# Fitting a minibinder to a CBS-domain protein

This site mixes exposed backbone, small hydrophobic patches and charged side chains, so a binder must cover the greasy parts without stranding polar groups. The target is a CBS-domain-containing membrane protein from Halanaerobiales, possibly just one domain of it.

Target: MSIVKKYMMRTLNSVCASDKLEDVIEVMHRTEMSVLPVVSYENEFLGTIYGKNILRNIIPEEYGFLESHRLLYEVNQAAENLDEIKDKKVKEYMSTNTVPIKEMSKMDNLADIMLHNDESYLFVINEDNKLRGYISRADLLCYLLDVGEDRR

Starting binder, 71 residues: PVMTIIPYEDVDDDMSPEEKREILQKVAEINAAYIKKYPESLEQTKRVLKSVYEDPDVQELLEELLDEELQ

In silico complex, binder last:
Amino acid sequence: MSIVKKYMMRTLNSVCASDKLEDVIEVMHRTEMSVLPVVSYENEFLGTIYGKNILRNIIPEEYGFLESHRLLYEVNQAAENLDEIKDKKVKEYMSTNTVPIKEMSKMDNLADIMLHNDESYLFVINEDNKLRGYISRADLLCYLLDVGEDRR
Amino acid sequence: PVMTIIPYEDVDDDMSPEEKREILQKVAEINAAYIKKYPESLEQTKRVLKSVYEDPDVQELLEELLDEELQ
């Protein structure tokens, strides 16, 4: 029985709830990850921050307007909106309803999750709720390759 | 503090002390390189790396190797 711990990437790319959004954007850029786990100073999983949620907060839903210089004003307005929130804390923008994966979970459970979610990464914790790494779609595919080899 | 890339590797109880040291040396080297690039991550990186290893002897050795790499 193959478990998540065998296939997970062991790197702890993360941000803290007290970090500024500006710093989160920098971490997303450094790691090339548009989704990051939010952890306590003790490395406890608290939630997830999504680049798409940051964008949603700087491009308001009332953008369903009819206008004349939409392309220019949309970019300039979004940049101004970002300047207004860039010093605000991750805690104000993070999602707390995302469920992390236990490192001793079976890989088969993740296949169901990955099939029915639009998540690029599933974040992995131990029994003490400490961040241990992540599983990408590529990691799931590596597991499936191993299953195919075992059948041969 | 903003954390960046913090790679690690497991050490097993059945590894020799030399094997454990080799793994921890590599972990220390790569994390020291990231800390030198992003010095503000030092304290959080130390704390997080300590938290991934349960054996106090492993924790102590990793911290010593990391401190040596950062001198």
């Amino acid at each position: 029985m193959s478990i998540v711990k065998k296939y997970m990437m062991r790197t702890l790319n993360s941000v803290c709830a007290s970090d500024k959004l500006e710093d989160v954007i920098e971490v997303m850029h450094r790691t090339e990850m548009s989704v990051l786990p939010v952890v306590s100073y003790e490395n406890e999983f608290l939630g997830t921050i999504y680049g798409k949620n940051i964008l949603r907060n700087i491009i308001p839903e009332e953008y369903g307007f009819l206008e004349s210089h939409r392309l220019l004003y949309e970019v300039n307005q979004a940049a101004e909106n970002l300047d207004e929130i860039k010093d605000k804390k991750v805690k104000e923008y993070m999602s707390t309803n995302t469920v992390p994966i236990k490192e001793m979970s079976k890989m088969d459970n993740l296949a169901d999750i990955m099939l029915h979610n639009d998540e690029s990464y599933l974040f992995v914790i131990n029994e003490d709720n400490k961040l241990r790494g992540y599983i990408s779609r590529a990691d799931l595919l590596c597991y499936l390759l191993d299953v195919g080899e075992d059948r041969r | 503090p903003v954390m960046t890339i913090i790679p690690y590797e497991d050490v097993d109880d059945d590894m020799s002390p030399e094997e454990k040291r080799e793994i921890l040396q590599k972990v220390a080297e790569i994390n020291a390189a990231y800390i030198k690039k992003y010095p503000e991550s030092l304290e959080q990186t130390k704390r997080v790396l300590k938290s991934v290893y349960e054996d106090p002897d492993v924790q102590e050795l990793l911290e010593e190797l990391l401190d040596e790499e950062l001198q």

The binder lays its N-terminal loop along the target and brings its second helix alongside. All structures and effects here are computed, not measured. Each design is compared with its parent, the best so far.

## Design 1

The mutations are P to I at position 1, M to Q at 3, I to T at 5 and D to Q at 10. The old residues touch target Y41, S14, T31 and the R10/R132 pair, respectively. Per the run, the set appears to compromise binding. No reliable pose emerges; losing hydrophobic bulk and salt bridges together may be responsible.

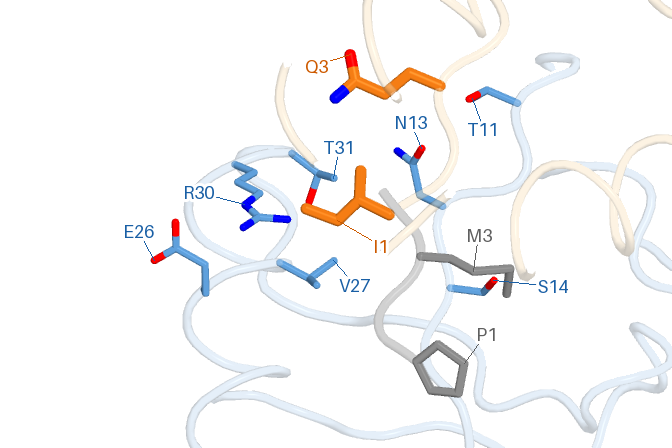
Mutations at positions 1 (P to I) and 3 (M to Q), overlaid on the parent pose near target S14 and V27, with old side chains gray, new ones orange and target residues blue. Only one of the repeated predictions is pictured each time, with dashes for its possible hydrogen bonds; only those that persist from model to model count as bonds in the text.

## Design 2

Here we have P to R at position 1, which rests on target Y41, and V to Y at 48, which contacts target L12 and N43. The pair appears detrimental to predicted binding. The placement is uncertain, so crowding by the tyrosine is only a guess.

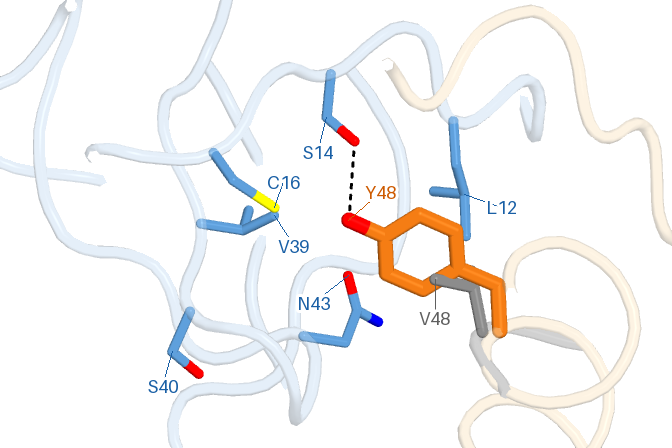
V to Y at position 48, near target L12 and N43.

## Design 3

This design combines V to N at position 2, I to Y at 5, P to V at 7 and E to D at 54. Binder V2 lies against target D23 and V27, and I5 against T31; P7 grazes the target and E54 has no steady partner. From what the model says, the combination likely enhances binding, and it becomes the parent. Binder N2 moves to target C16, Y5 stays on T31, and M3 leaves S14. A reseated N-terminus may help, though no mutation is isolated.

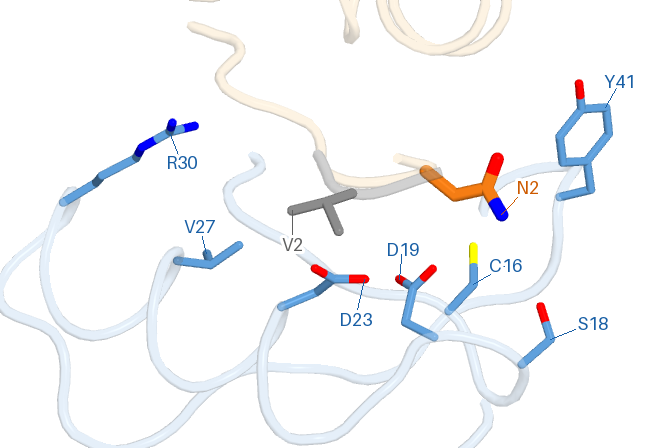
V to N at position 2, with target C16, D23 and V27.

## Design 4

Next come N to E at position 2, beside target C16, and R to K at 47, against target Y41. Introduced into this binder, they are predicted to impair binding severely. The pose is unresolved. Glutamate might be repelled by nearby target D19, but the lysine could equally matter.

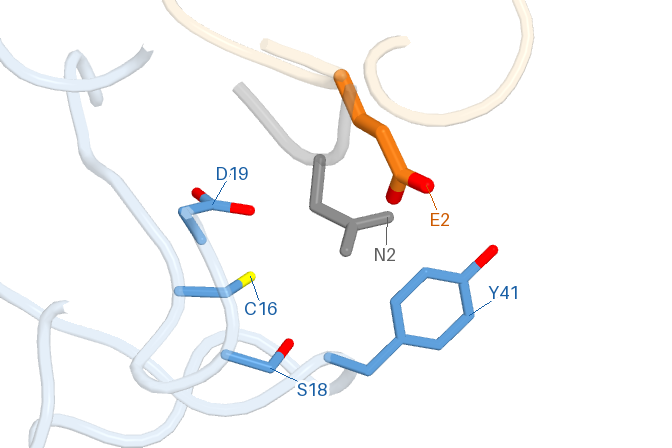
N to E at position 2, near target C16 and D19.

## Design 5

The mutations are T to I at position 4, E to P at 9, Y to E at 38 and E to V at 40. Binder T4 hydrogen-bonds to target L12 and S14, E9 brushes R10, Y38 lies against R30, and E40 forms a salt bridge with it. The run suggests that these changes weaken binding. Binder E38 takes over that bridge as V40 disengages, I4 contacts target V27, and D10 loses target R132. The relocated charge seemingly cannot offset the lost polar contacts.

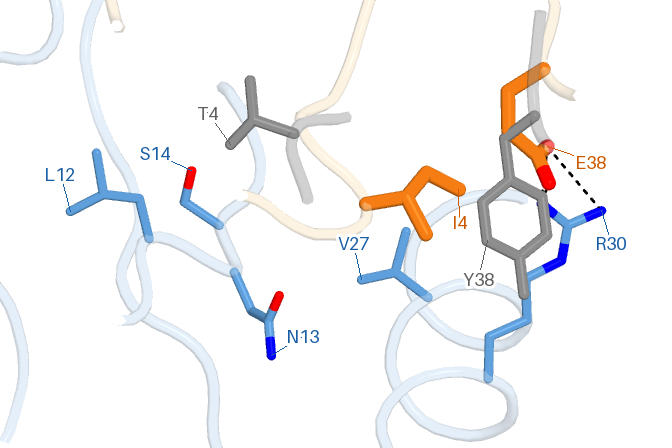
T to I at position 4 and Y to E at 38, with target S14, V27 and R30.

## Design 6

T to I at position 4 now accompanies I to F at 6, Q to E at 44 and V to S at 52. Binder T4 bonds to target L12 and S14, I6 pairs with L12, Q44 skims Y41, and V52 bonds through its backbone to R132. The set appears strongly detrimental in the model. There is no trustworthy pose, although losing threonine's hydroxyl is again a suspect.

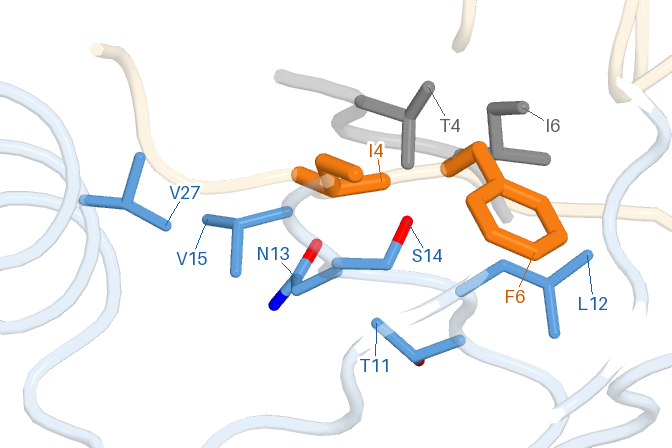
T to I at position 4 and I to F at 6, overlaid on the parent pose near target L12 and S14.

## Design 7

I to F at position 6 returns, with V to E at 7, V to T at 27 and A to E at 33. Binder I6 sits on target L12, V7 grazes R10 and T11, and the other two have no steady contact. The model says binding likely improves, and all four are kept. Binder F6 retains target L12 and adds backbone hydrogen bonds to T11 and N13, suggesting a better-seated loop. The previous loss therefore probably involved phenylalanine's companions.

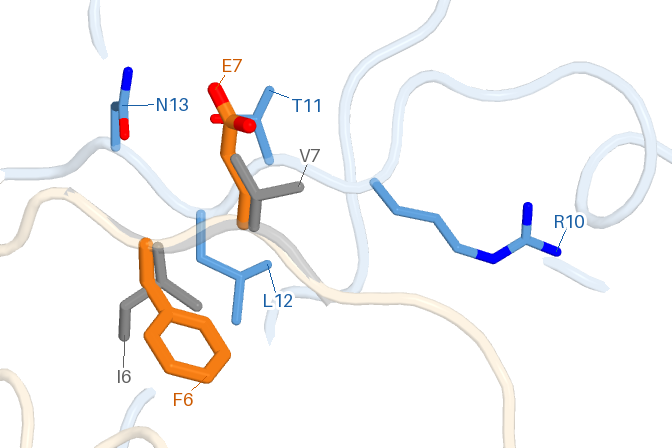
I to F at position 6 and V to E at 7, along target R10 to N13.

## Design 8

We have D to V at position 10, Y to W at 38, R to K at 47 and V to I at 48. The old residues engage target R10, R30, Y41 and L12/N43, respectively. Together, the mutations are predicted to impair binding badly. No dependable pose results. Valine cannot keep aspartate's salt bridge, and lysine at 47 again accompanies a loss, but neither is tested alone.

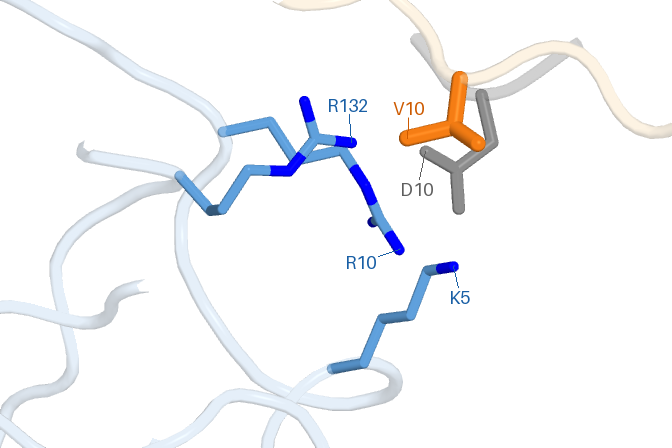
D to V at position 10, overlaid on the parent pose near target R10 and R132.

## Design 9

The only mutation is E to L at position 40, the salt-bridge partner of target R30. Per the run, it appears to compromise binding greatly. Leucine finds no lasting contact and the binder adopts another pose, suggesting that this charge pair helps position it.

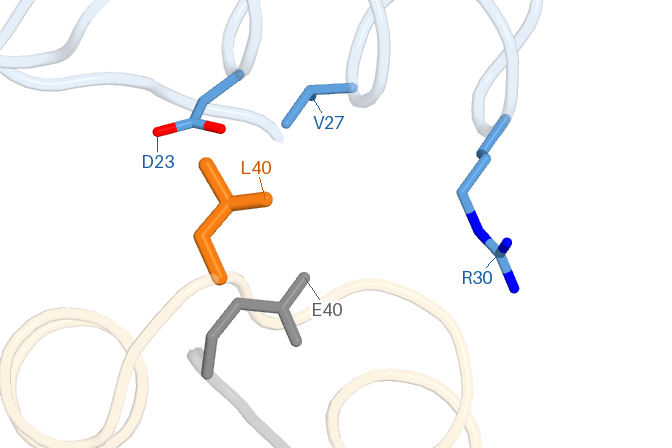
E to L at position 40, near target R30.

## Design 10

N to V at position 2 restores the starting residue where asparagine now only brushes target C16 and D19. The reversion appears highly detrimental to predicted binding. Valine skims target V15 and D19. These faint contacts explain little, though a neutral, polar side chain may suit this spot.

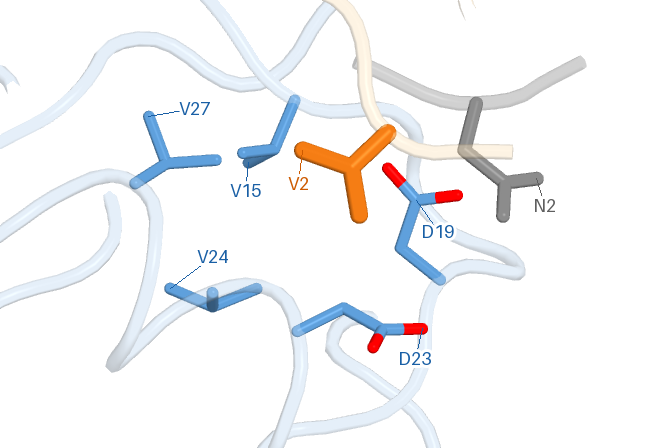
N to V at position 2, near target V15 and D19.

## Design 11

M to I at position 3 alters a residue lying against target D23 and V27. From what the model says, it likely enhances binding, and it is carried forward. Isoleucine keeps only the contact with target V27. Its compact, β-branched shape may fit that hydrophobic spot while steadying the extended loop.

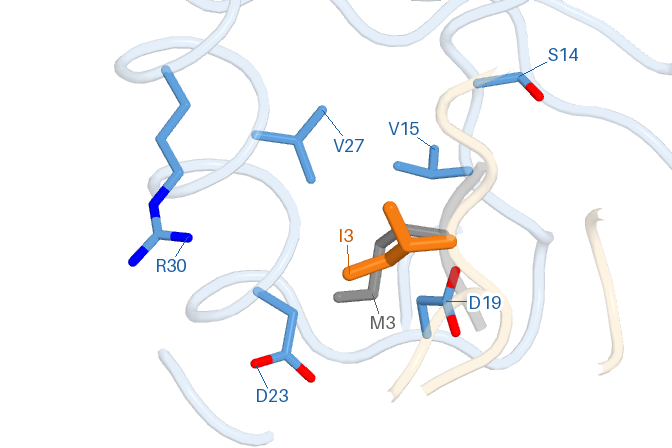
M to I at position 3, with target D23 and V27.

## Design 12

The mutations are F to W at position 6 and Y to F at 8. Binder F6 bonds to target L12 and N13, while Y8 pairs with R10, covers L12 and bonds to the R132 backbone. In this binder, they are expected to impair binding sharply. The pose shifts: W6 moves onto target R10, F8 scarcely reaches it, and N2 loses its contacts. Extra bulk or the missing hydroxyl could dislodge the loop.

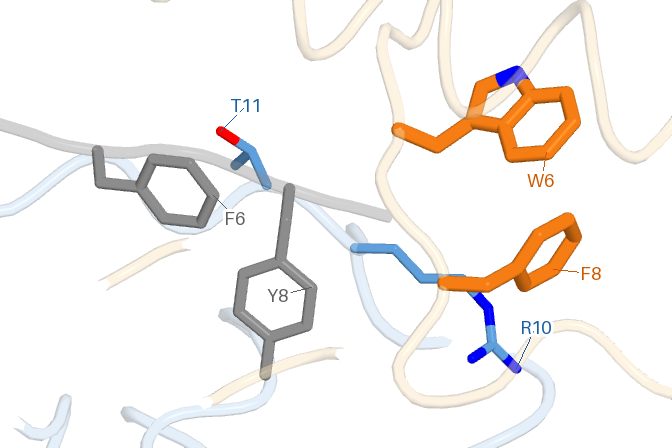
F to W at position 6 and Y to F at 8, near target R10 and T11, with the parent overlaid on the new pose.

## Design 13

Y to I at position 38 replaces the ring resting on target R30. In the run, binding appears greatly compromised. Isoleucine contacts target V27 in a different pose. A flat ring can lie along an arginine, so hydrophobicity alone is probably insufficient here.

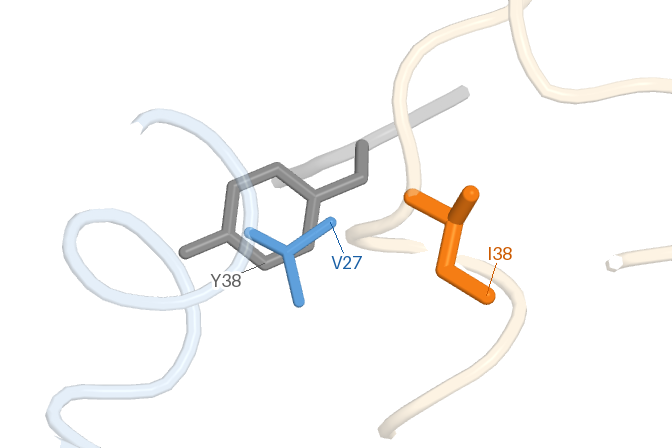
Y to I at position 38, near target V27, with the parent overlaid on the new pose.

## Design 14

This design pairs E to I at position 9, which grazes target R10, with E to K at 29, which has no steady contact. The pair appears strongly beneficial to predicted binding and is kept. Neither new residue engages the target more, but helix 2 adjusts: binder Q44 gains target C16 and loses a bond to Y41, V48 gains L12, and S51 replaces V52 in bonding to R132. The effect is probably indirect, perhaps through loop shape or reduced negative charge.

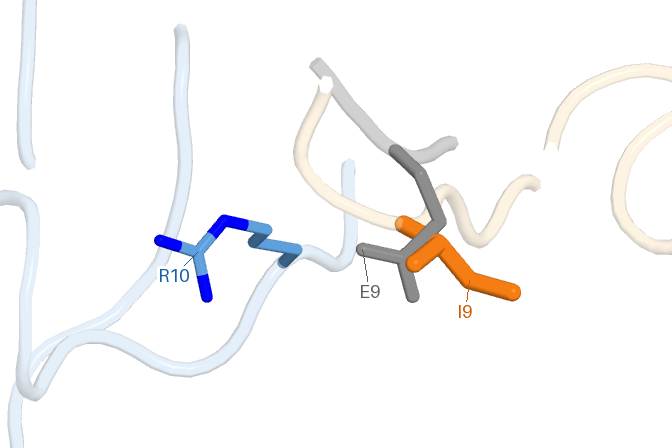
E to I at position 9, beside target R10.

## Design 15

The mutations are I to L at position 3, on target V27, and Y to F at 5, which covers target V27, R30 and T31 and hydrogen-bonds to R30. The model says they likely diminish binding substantially. Binder F5 keeps the packing without the hydrogen bond, L3 also touches target D23, and P1 and Q44 lose contacts. Either the hydroxyl or the β-branching may be what is missed.

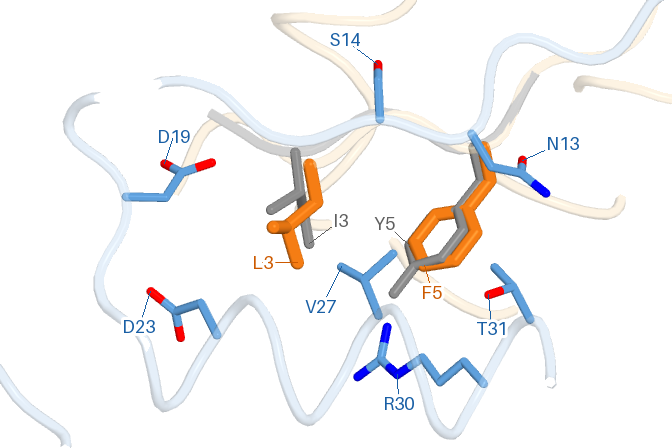
Y to F at position 5 and I to L at 3, with target D23, V27, R30 and T31.

## Design 16

We have T to S at position 4, Y to A at 5, E to M at 7 and D to N at 54. Binder T4 pairs with the target S14 backbone, Y5 covers V27, R30 and T31, E7 brushes R10 and T11, and D54 now bridges to R132. Introduced together, they are predicted to impair binding severely. Binder S4, A5 and M7 hardly touch the target, N54 disengages, and F6 and Y8 lose backbone bonds. The smaller side chains plausibly loosen the loop, despite new salt bridges from binder D10.

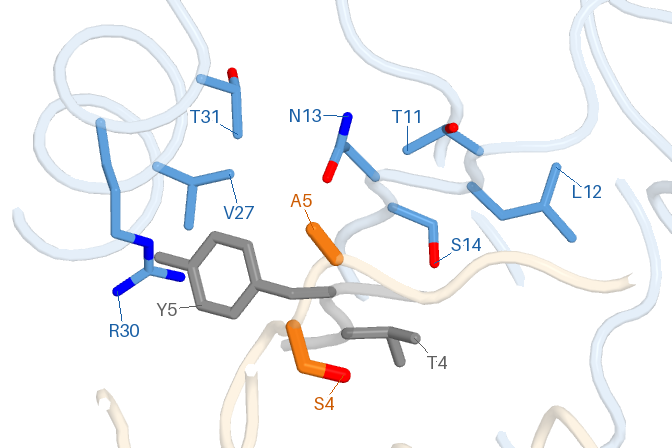
Y to A at position 5 and T to S at 4, with target S14, V27, R30 and T31.

## What this target wants

The best binder is design 14, with a confidently modelled interface and far better predicted binding than the start.

Its sequence: PNITYFEYIDVDDDMSPEEKREILQKTAKINAEYIKKYPESLEQTKRVLKSVYDDPDVQELLEELLDEELQ

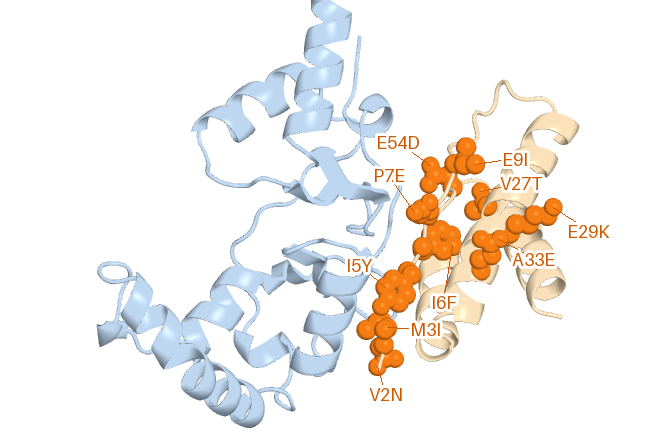
The final complex, with target pale blue, binder pale orange and side chains that differ from the start as orange spheres.

The predictions favor an extended loop in which binder T4, F6 and Y8 pair with the backbone of target S14, L12 and R10. At binder position 2 they prefer a small, neutral amide, and at 3 an isoleucine against target V27. The tyrosines at 5 and 8 supply both packing and hydrogen bonds, although their evidence comes from combined mutations.

Target R30 is best served by an aromatic ring at binder position 38 and a carboxylate at 40, each supported by a single mutation. Binder D10 and D54 pair with target R10 and R132, while Q44, R47, V48 and S51 seat helix 2 around target Y41 and N43.

The predictions argue against aliphatic replacements at binder positions 2, 38 and 40. More tentatively, they discourage replacing T4, stripping tyrosine hydroxyls, enlarging F6 to tryptophan or putting lysine at 47.